Student: The target is a barstar (barnase inhibitor) domain-containing protein from Streptomyces: MRTAQDGGGAVPRPLAAVLDGSTPAGVLTWPADRPVADALAAARDAGWSGAALDLEGALDKAEFMERCARALRLPQWFGRNWDALADCLTDLSWCPAEGGRLLVLTGWQGYASAVPEEWSVFEEVLADAVGYWRGTDTGLAVIMARGAARGGS

The starting nanobody, numbered sequentially along its chain, is: ELQLVESGGGLVQAGGSLTVSCAASGRLSDFRILAWSRQAPGKERELVAGISRSGRIFYADTVKGRFTISRDNAKNTLYLQMNSLKPEDTAMYYCAASHSYDQPTLESYGYWGQGTQVTVSG

The predicted pose of the binder on its target:
């Protein structure tokens, strides 16, 4: 029996480098066999805020936007469209952070396959948000996890 | 303050090809969607094709397979290559730009050119 959970003692290098400031925040890789909870814990330990966006089973835009609203604690005025999401992702004043912010996406492949044109828009929104925060004192890091929300090490 | 200027319109025989261009005074890469629309005499303006900053493309059903939208960021120019032209494609063609991510109605485009006439004779 492999104790895959014990391999999480060290933070994988892409995230560790962002958290210690040696690499700018951005879209990061994450091992498929590591629980995403490890990433969120590492961010918390480094003084970053974290959010998990679980998209498992979300196959339309309405459900997608609802999950974004919950995961990011979006304000009640959130218009549930891409422009509104982009505005929220470049604001985030209701989620203050001293070190930076980590967003972990799980279960996203189903949505991406079901509505690929909408997924392309989301990728643009995320890339622009990452770019916006890179020009500030607090970065936005994004992990596009390929495993399920629950760890399967 | 952004100025969009179309060119390349003209008279072409049915079945022929034509490329129209849109030059901008500001950076086209600052906009999230660039588009071409058209208005035939007596008709409402309609979106024809659009391209996002990342290269995501849409076409109206009436032109899909015949028209190709493209952009050249180094030349700061938007293009529409029109092949297999039909008399029904006769219209004033307008370049437009939007800061919106959503693939919008005409009302979402805040910047417009003056247009270039394309006339397709049968």
């Amino acid at each position: 029996m492999r104790t895959a959970q014990d391999g999480g003692g060290a933070v994988p290098r892409p995230l560790a480098a962002v958290l210690d400031g040696s690499t700018p925040a951005g879209v990061l890789t994450w091992p498929a066999d590591r629980p995403v909870a490890d990433a969120l814990a590492a961010a918390r330990d480094a003084g970053w805020s974290g959010a998990a966006l679980d998209l498992e089973g979300a196959l339309d835009k309405a459900e997608f936007m609802e999950r974004c609203a919950r995961a990011l604690r979006l304000p009640q005025w959130f218009g549930r469209n891409w422009d509104a999401l982009a505005d929220c992702l470049t604001d985030l004043s209701w989620c203050p952070a001293e070190g930076g912010r980590l967003l972990v996406l799980t279960g996203w492949q189903g949505y991406a396959s079901a509505v690929p044109e909408e997924w392309s828009v989301f990728e643009e929104v995320l890339a622009d948000a990452v770019g916006y925060w890179r020009g500030t004192d607090t970065g936005l890091a994004v992990i596009m996890a390929r495993g399920a929300a629950r760890g399967g090490s | 303050e952004l100025q969009l200027v179309e060119s390349g319109g003209g008279l072409v025989q049915a079945g022929g090809s034509l490329t129209v261009s849109c030059a901008a005074s500001g950076r086209l890469s600052d906009f999230r969607i660039l588009a071409w629309s058209r208005q035939a005499p007596g008709k409402e303006r309609e979106l024809v094709a659009g391209i996002s900053r990342s290269g995501r493309i849409f076409y109206a059903d009436t032109v899909k397979g015949r028209f190709t939208i493209s952009r050249d960021n180094a030349k700061n120019t938007l293009y529409l290559q029109m092949n297999s032209l039909k008399p029904e494609d006769t219209a004033m063609y307008y370049c437009a730009a939007s800061h919106s991510y959503d693939q919008p109605t005409l009302e979402s485009y805040g910047y417009w050119g003056q247009g270039t006439q394309v006339t397709v004779s049968g």

Tutor: All the structures and binding effects here are computed, not measured.

Student: The binder's S54, in CDR2, hydrogen-bonds to the target's E124 and rests against it. What is the expected outcome of S54→I?

Tutor: Binding is likely impaired relative to the start. Isoleucine still lies against E124, and the binder's R56 gains contact with target S120, but the hydrogen bond is gone. A bulky, greasy group probably makes a poor neighbour for that carboxylate.

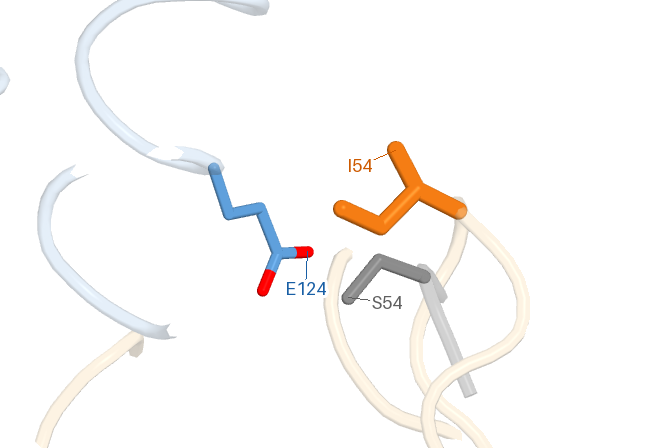
S54→I beside target E124, with the old side chain gray, the new one orange and target residues blue. In every panel, a dashed line is a polar contact in that particular model; a bond that most other predictions lack is treated as absent in the text.

Student: Y101, in CDR3, touches the target's A86, V121, E124 and V125, and hydrogen-bonds to D128 and, through its backbone, D83. Would Y101→N make a stronger or weaker candidate?

Tutor: Far weaker, the predictions suggest, and no reliable binding arrangement emerges. Asparagine is probably too short and polar to cover the helical surface under the ring.

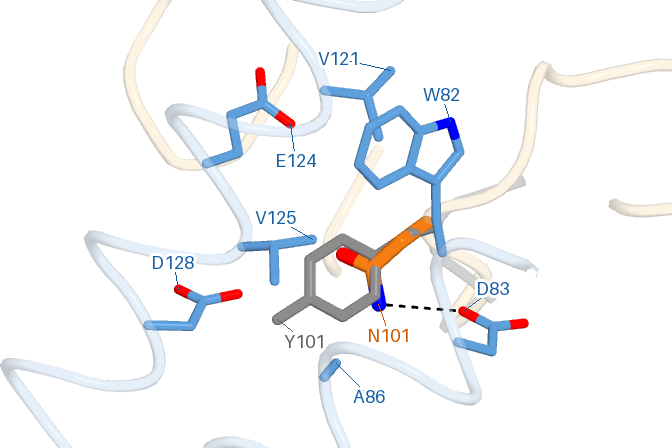
Y101→N among target W82, D83, A86, V121, E124, V125 and D128.

Student: How does S54→G/D102→E affect recognition? Serine bonds to target E124, while D102 in CDR3 forms a salt bridge with target K61, touches N81 and W82, and bonds to the backbone of W82 and D83.

Tutor: Predicted recognition improves, making this mutant the current lead. G54 only grazes E124, while the binder's R56 settles against S120 and E124. E102 keeps the K61 bridge and the W82 contacts, still near the like-charged D83. Since the mutations come together, neither can take the credit alone.

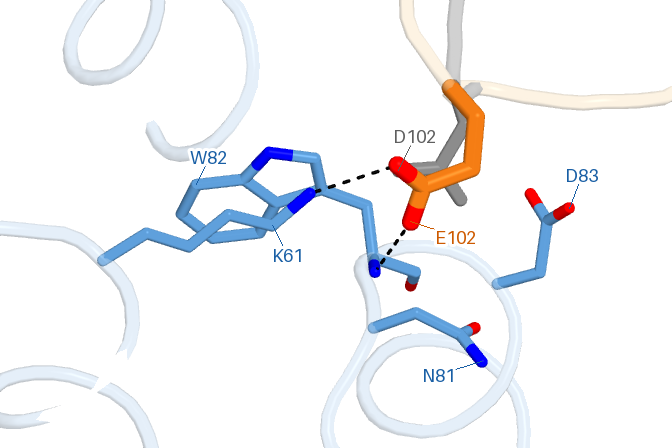
D102→E with target K61, N81, W82 and D83.

Student: R53, in CDR2, forms a salt bridge with target D128. What happens to affinity with R53→H?

Tutor: Predicted affinity rises, and the mutation is carried forward. Histidine hydrogen-bonds to D128 and nestles against both it and E124. The compact ring may fit this helix better than a long arginine.

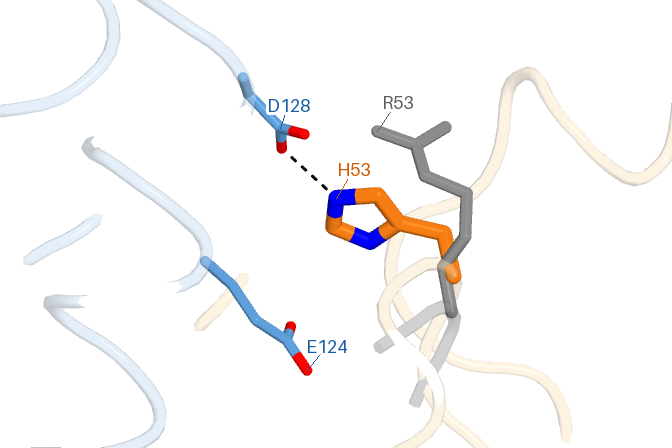
R53→H beside target E124 and D128.

Student: In the current lead, Y101 also touches target W82. What should we expect from Y101→S?

Tutor: Binding is likely much impaired, with no trustworthy placement on the target. Serine keeps a hydroxyl, but presumably lacks the reach to get it to target D128 and the bulk to cover the nonpolar patch.

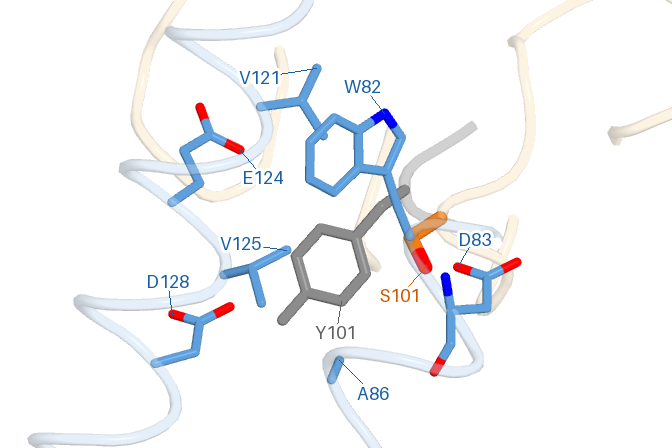
Y101→S laid onto the earlier design's pose, with target residues including W82, A86, V125 and D128.

Student: The binder's E102 pairs with target K61 and bonds to the backbone of W82. Is E102→L a stronger or weaker candidate?

Tutor: Much weaker in the predictions, which settle on no dependable complex. Leucine can supply neither the charge nor the hydrogen bond, which may explain the loss.

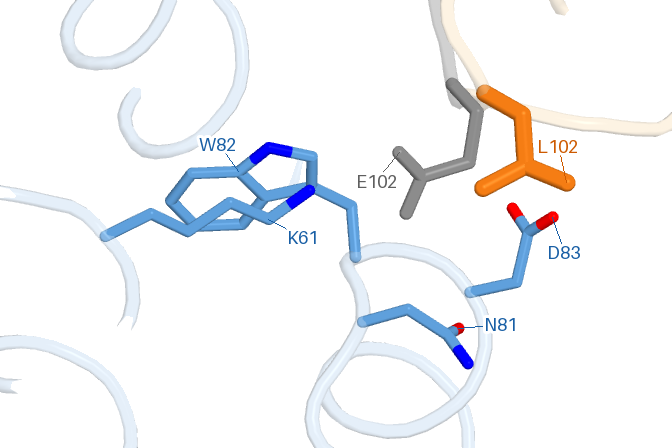
E102→L with target K61, N81, W82 and D83.

Student: The binder's G54 just brushes target E124, and Y101 covers the patch around A86 and V125. What does G54→F/Y101→R do to recognition?

Tutor: Predicted recognition suffers badly. F54 leans on E124, while the binder's S52 loses its hydrogen bond to that residue and R56 its packing there. R101 forms salt bridges with target D83 and D128 but gives up W82, V121, E124 and V125. Charge pairing may not repay the lost packing, though either mutation could be responsible.

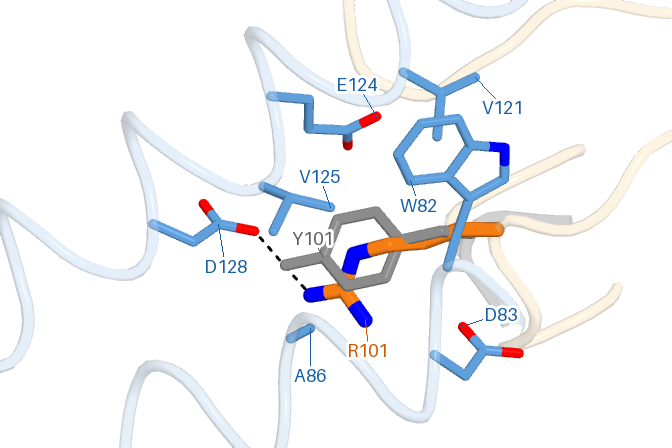
Y101→R among target W82, D83, A86, V121, E124, V125 and D128.

Student: What happens to affinity with E102→Q, at the glutamate that pairs with target K61?

Tutor: Computed affinity falls. Glutamine makes only glancing contact with the target's K61, N81 and D83. It has nearly the shape of glutamate, so the negative charge is probably what matters.

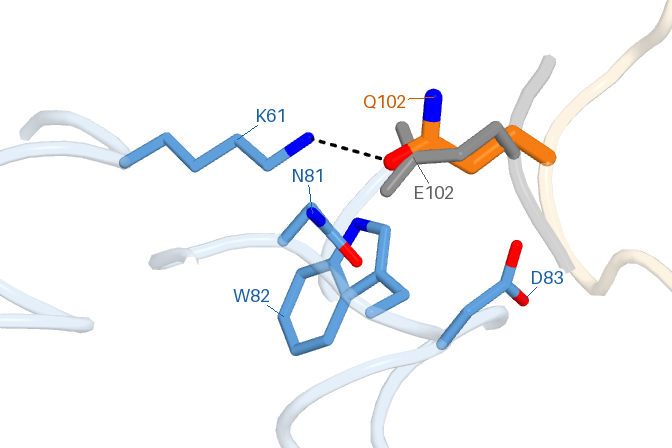
E102→Q with target K61, N81, W82 and D83.

Student: That glutamate also lies against target W82. What is expected of E102→W?

Tutor: Binding is likely far poorer than the current lead's, and no convincing bound structure appears. Tryptophan removes the charge and may also be too large here.

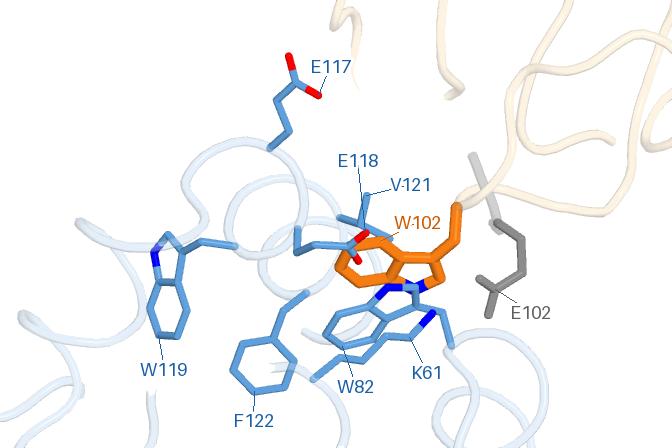
E102→W laid onto the earlier design's pose, with target residues including K61, W82, E118 and V121.

Student: P104, in CDR3, has no consistent contact with the target. Would P104→D be stronger or weaker?

Tutor: Stronger, by prediction, so it joins the current lead. D104 sits near the like-charged target E118, and the binder's R56 loses its packing against E124. These contacts don't explain the gain.

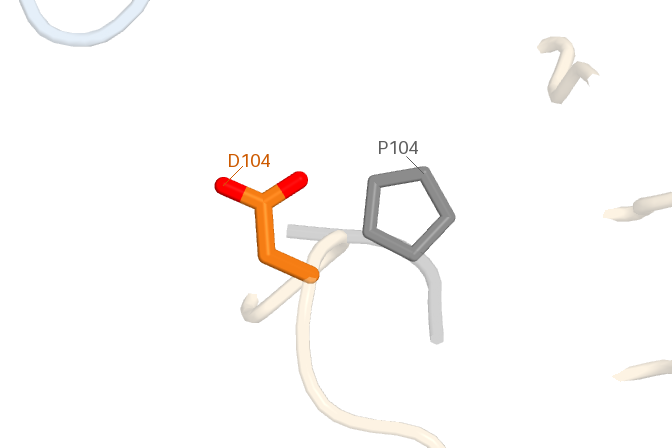
P104→D, with no target residue close enough to be drawn.

Student: R32, in CDR1, forms a salt bridge with target D128. How does R32→K affect recognition?

Tutor: Modelled recognition looks essentially the same, and arginine stays. Lysine scarcely reaches D128, so a nearby positive charge may be enough, or this bridge may contribute little.

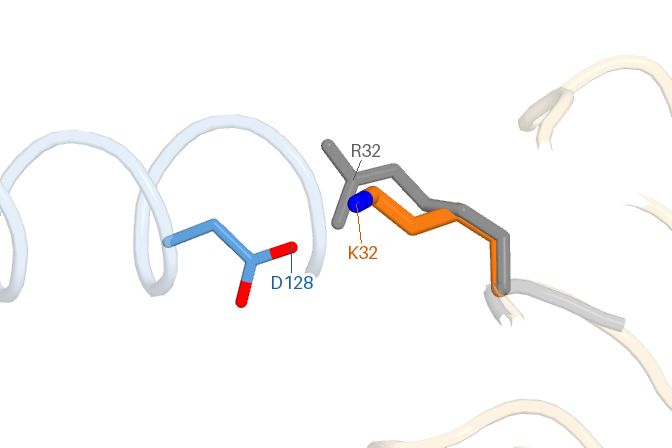
R32→K beside target D128.

Student: The binder's Y101 now rests on target W82, A86, E124 and V125, still bonding to D83 and D128. What happens to affinity with Y101→M?

Tutor: Predicted affinity falls sharply. Methionine keeps the backbone bond to D83 and touches V121 and E124, but loses the other contacts, and the binder's R32 loses its bridge to D128. Hydrophobicity alone apparently cannot replace a flat ring tipped with a hydroxyl.

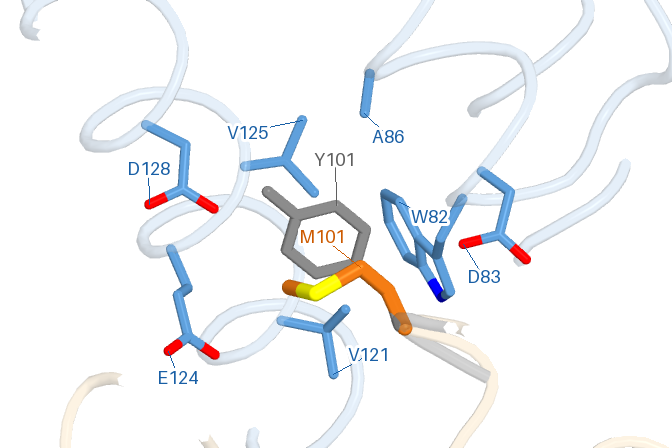
Y101→M among target W82, D83, A86, V121, E124, V125 and D128.

Student: S100, in CDR3, hydrogen-bonds to target D83. What is the expected outcome of S100→D?

Tutor: Binding is likely impaired. Aspartate presses against D83, and the two acids probably repel. The binder's Y101 and E102 gain contacts with D83, but that also puts E102's charge near it, and R32 loses its salt bridge.

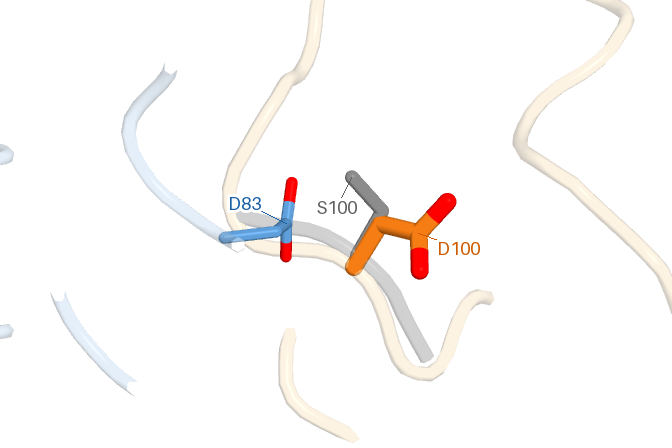
S100→D beside target D83.

Student: E102→D restores the starting residue where glutamate holds target K61 and W82. Is that a stronger or weaker candidate?

Tutor: Neither; it is predicted to be about equivalent, and glutamate stays. Aspartate merely skims target D83 here, without a steady K61 bridge. That suggests negative charge matters more at this position than any exact set of contacts.

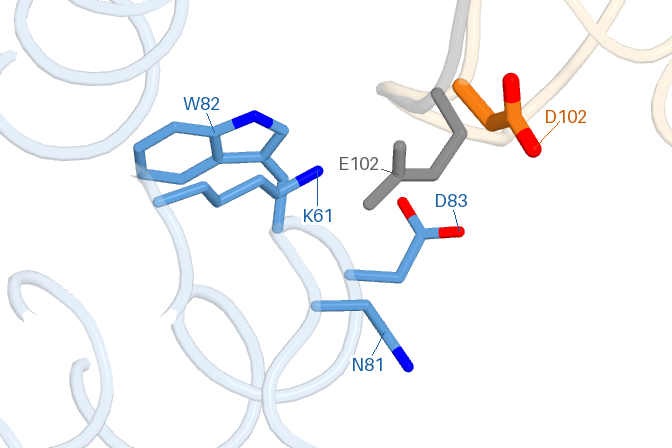
E102→D with target K61, N81, W82 and D83.

Student: In the current lead, H53 has only faint contact with target E124 and D128. What does H53→K do to recognition?

Tutor: Predicted recognition is essentially unchanged, so histidine remains. Lysine just grazes E124. The earlier gain may therefore owe more to removing arginine than to anything special about the ring.

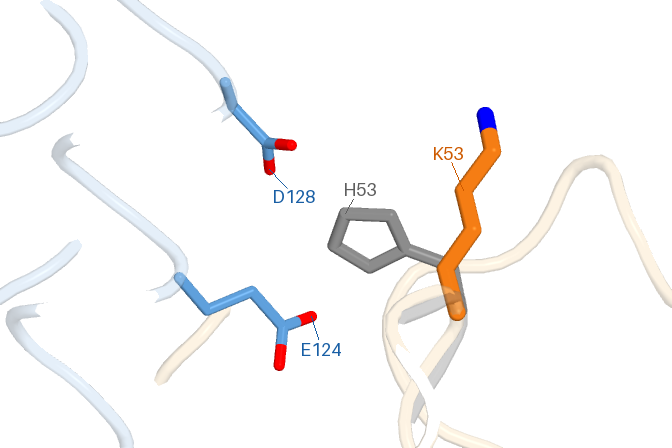
H53→K beside target E124 and D128.

Student: R56, in CDR2, bridges to target E124 and lies against S120 and V121, while the binder's S100 bonds to D83. What happens to affinity with R56→Q/S100→K?

Tutor: It is predicted to fall. Q56 retains only S120, and K100 touches D83 without a hydrogen bond or salt bridge. The binder's Y101 and E102 add contacts around target N81 and D83. Either lost polar interaction could account for the decline.

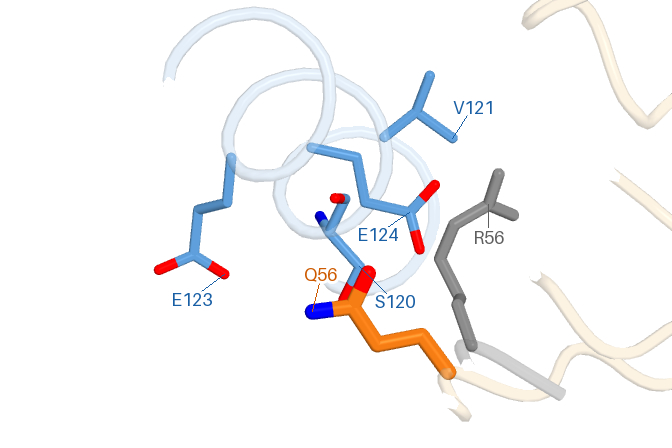
R56→Q with target S120, V121, E123 and E124.

Student: Which design comes out best overall?

Tutor: The one carrying R53→H/S54→G/D102→E/P104→D, predicted to bind far better than the start, with a confidently modelled interface: ELQLVESGGGLVQAGGSLTVSCAASGRLSDFRILAWSRQAPGKERELVAGISHGGRIFYADTVKGRFTISRDNAKNTLYLQMNSLKPEDTAMYYCAASHSYEQDTLESYGYWGQGTQVTVSG

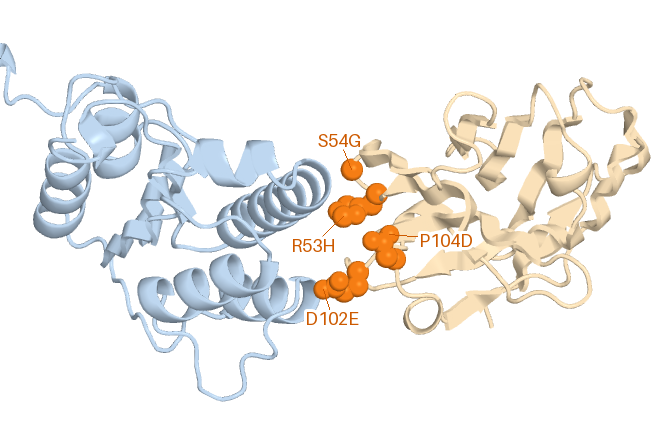
The whole final complex, with the target pale blue, the binder pale orange and side chains that differ from the start as orange spheres.

Student: What does this target want from a binder?

Tutor: The predictions favor a CDR3 anchored on the target's largely acidic helices. At binder position 101 they favor tyrosine, covering target W82, A86 and V125 and bonding to D128. At 102 they favor an acid of either length, with glutamate reaching target K61, and at 100 a small hydrogen-bonding serine facing target D83.

Around that core, the binder's S52, G54 backbone and R56 engage target E124, though their separate contributions are uncertain. Position 53 does well with histidine or lysine, and 32 with arginine or lysine. Aspartate is preferred to proline at 104, for reasons the contacts leave open.

The predictions argue against replacing the tyrosine, removing the charge at 102, putting an acid at 100 and, more tentatively, placing a bulky hydrophobic side chain at 54.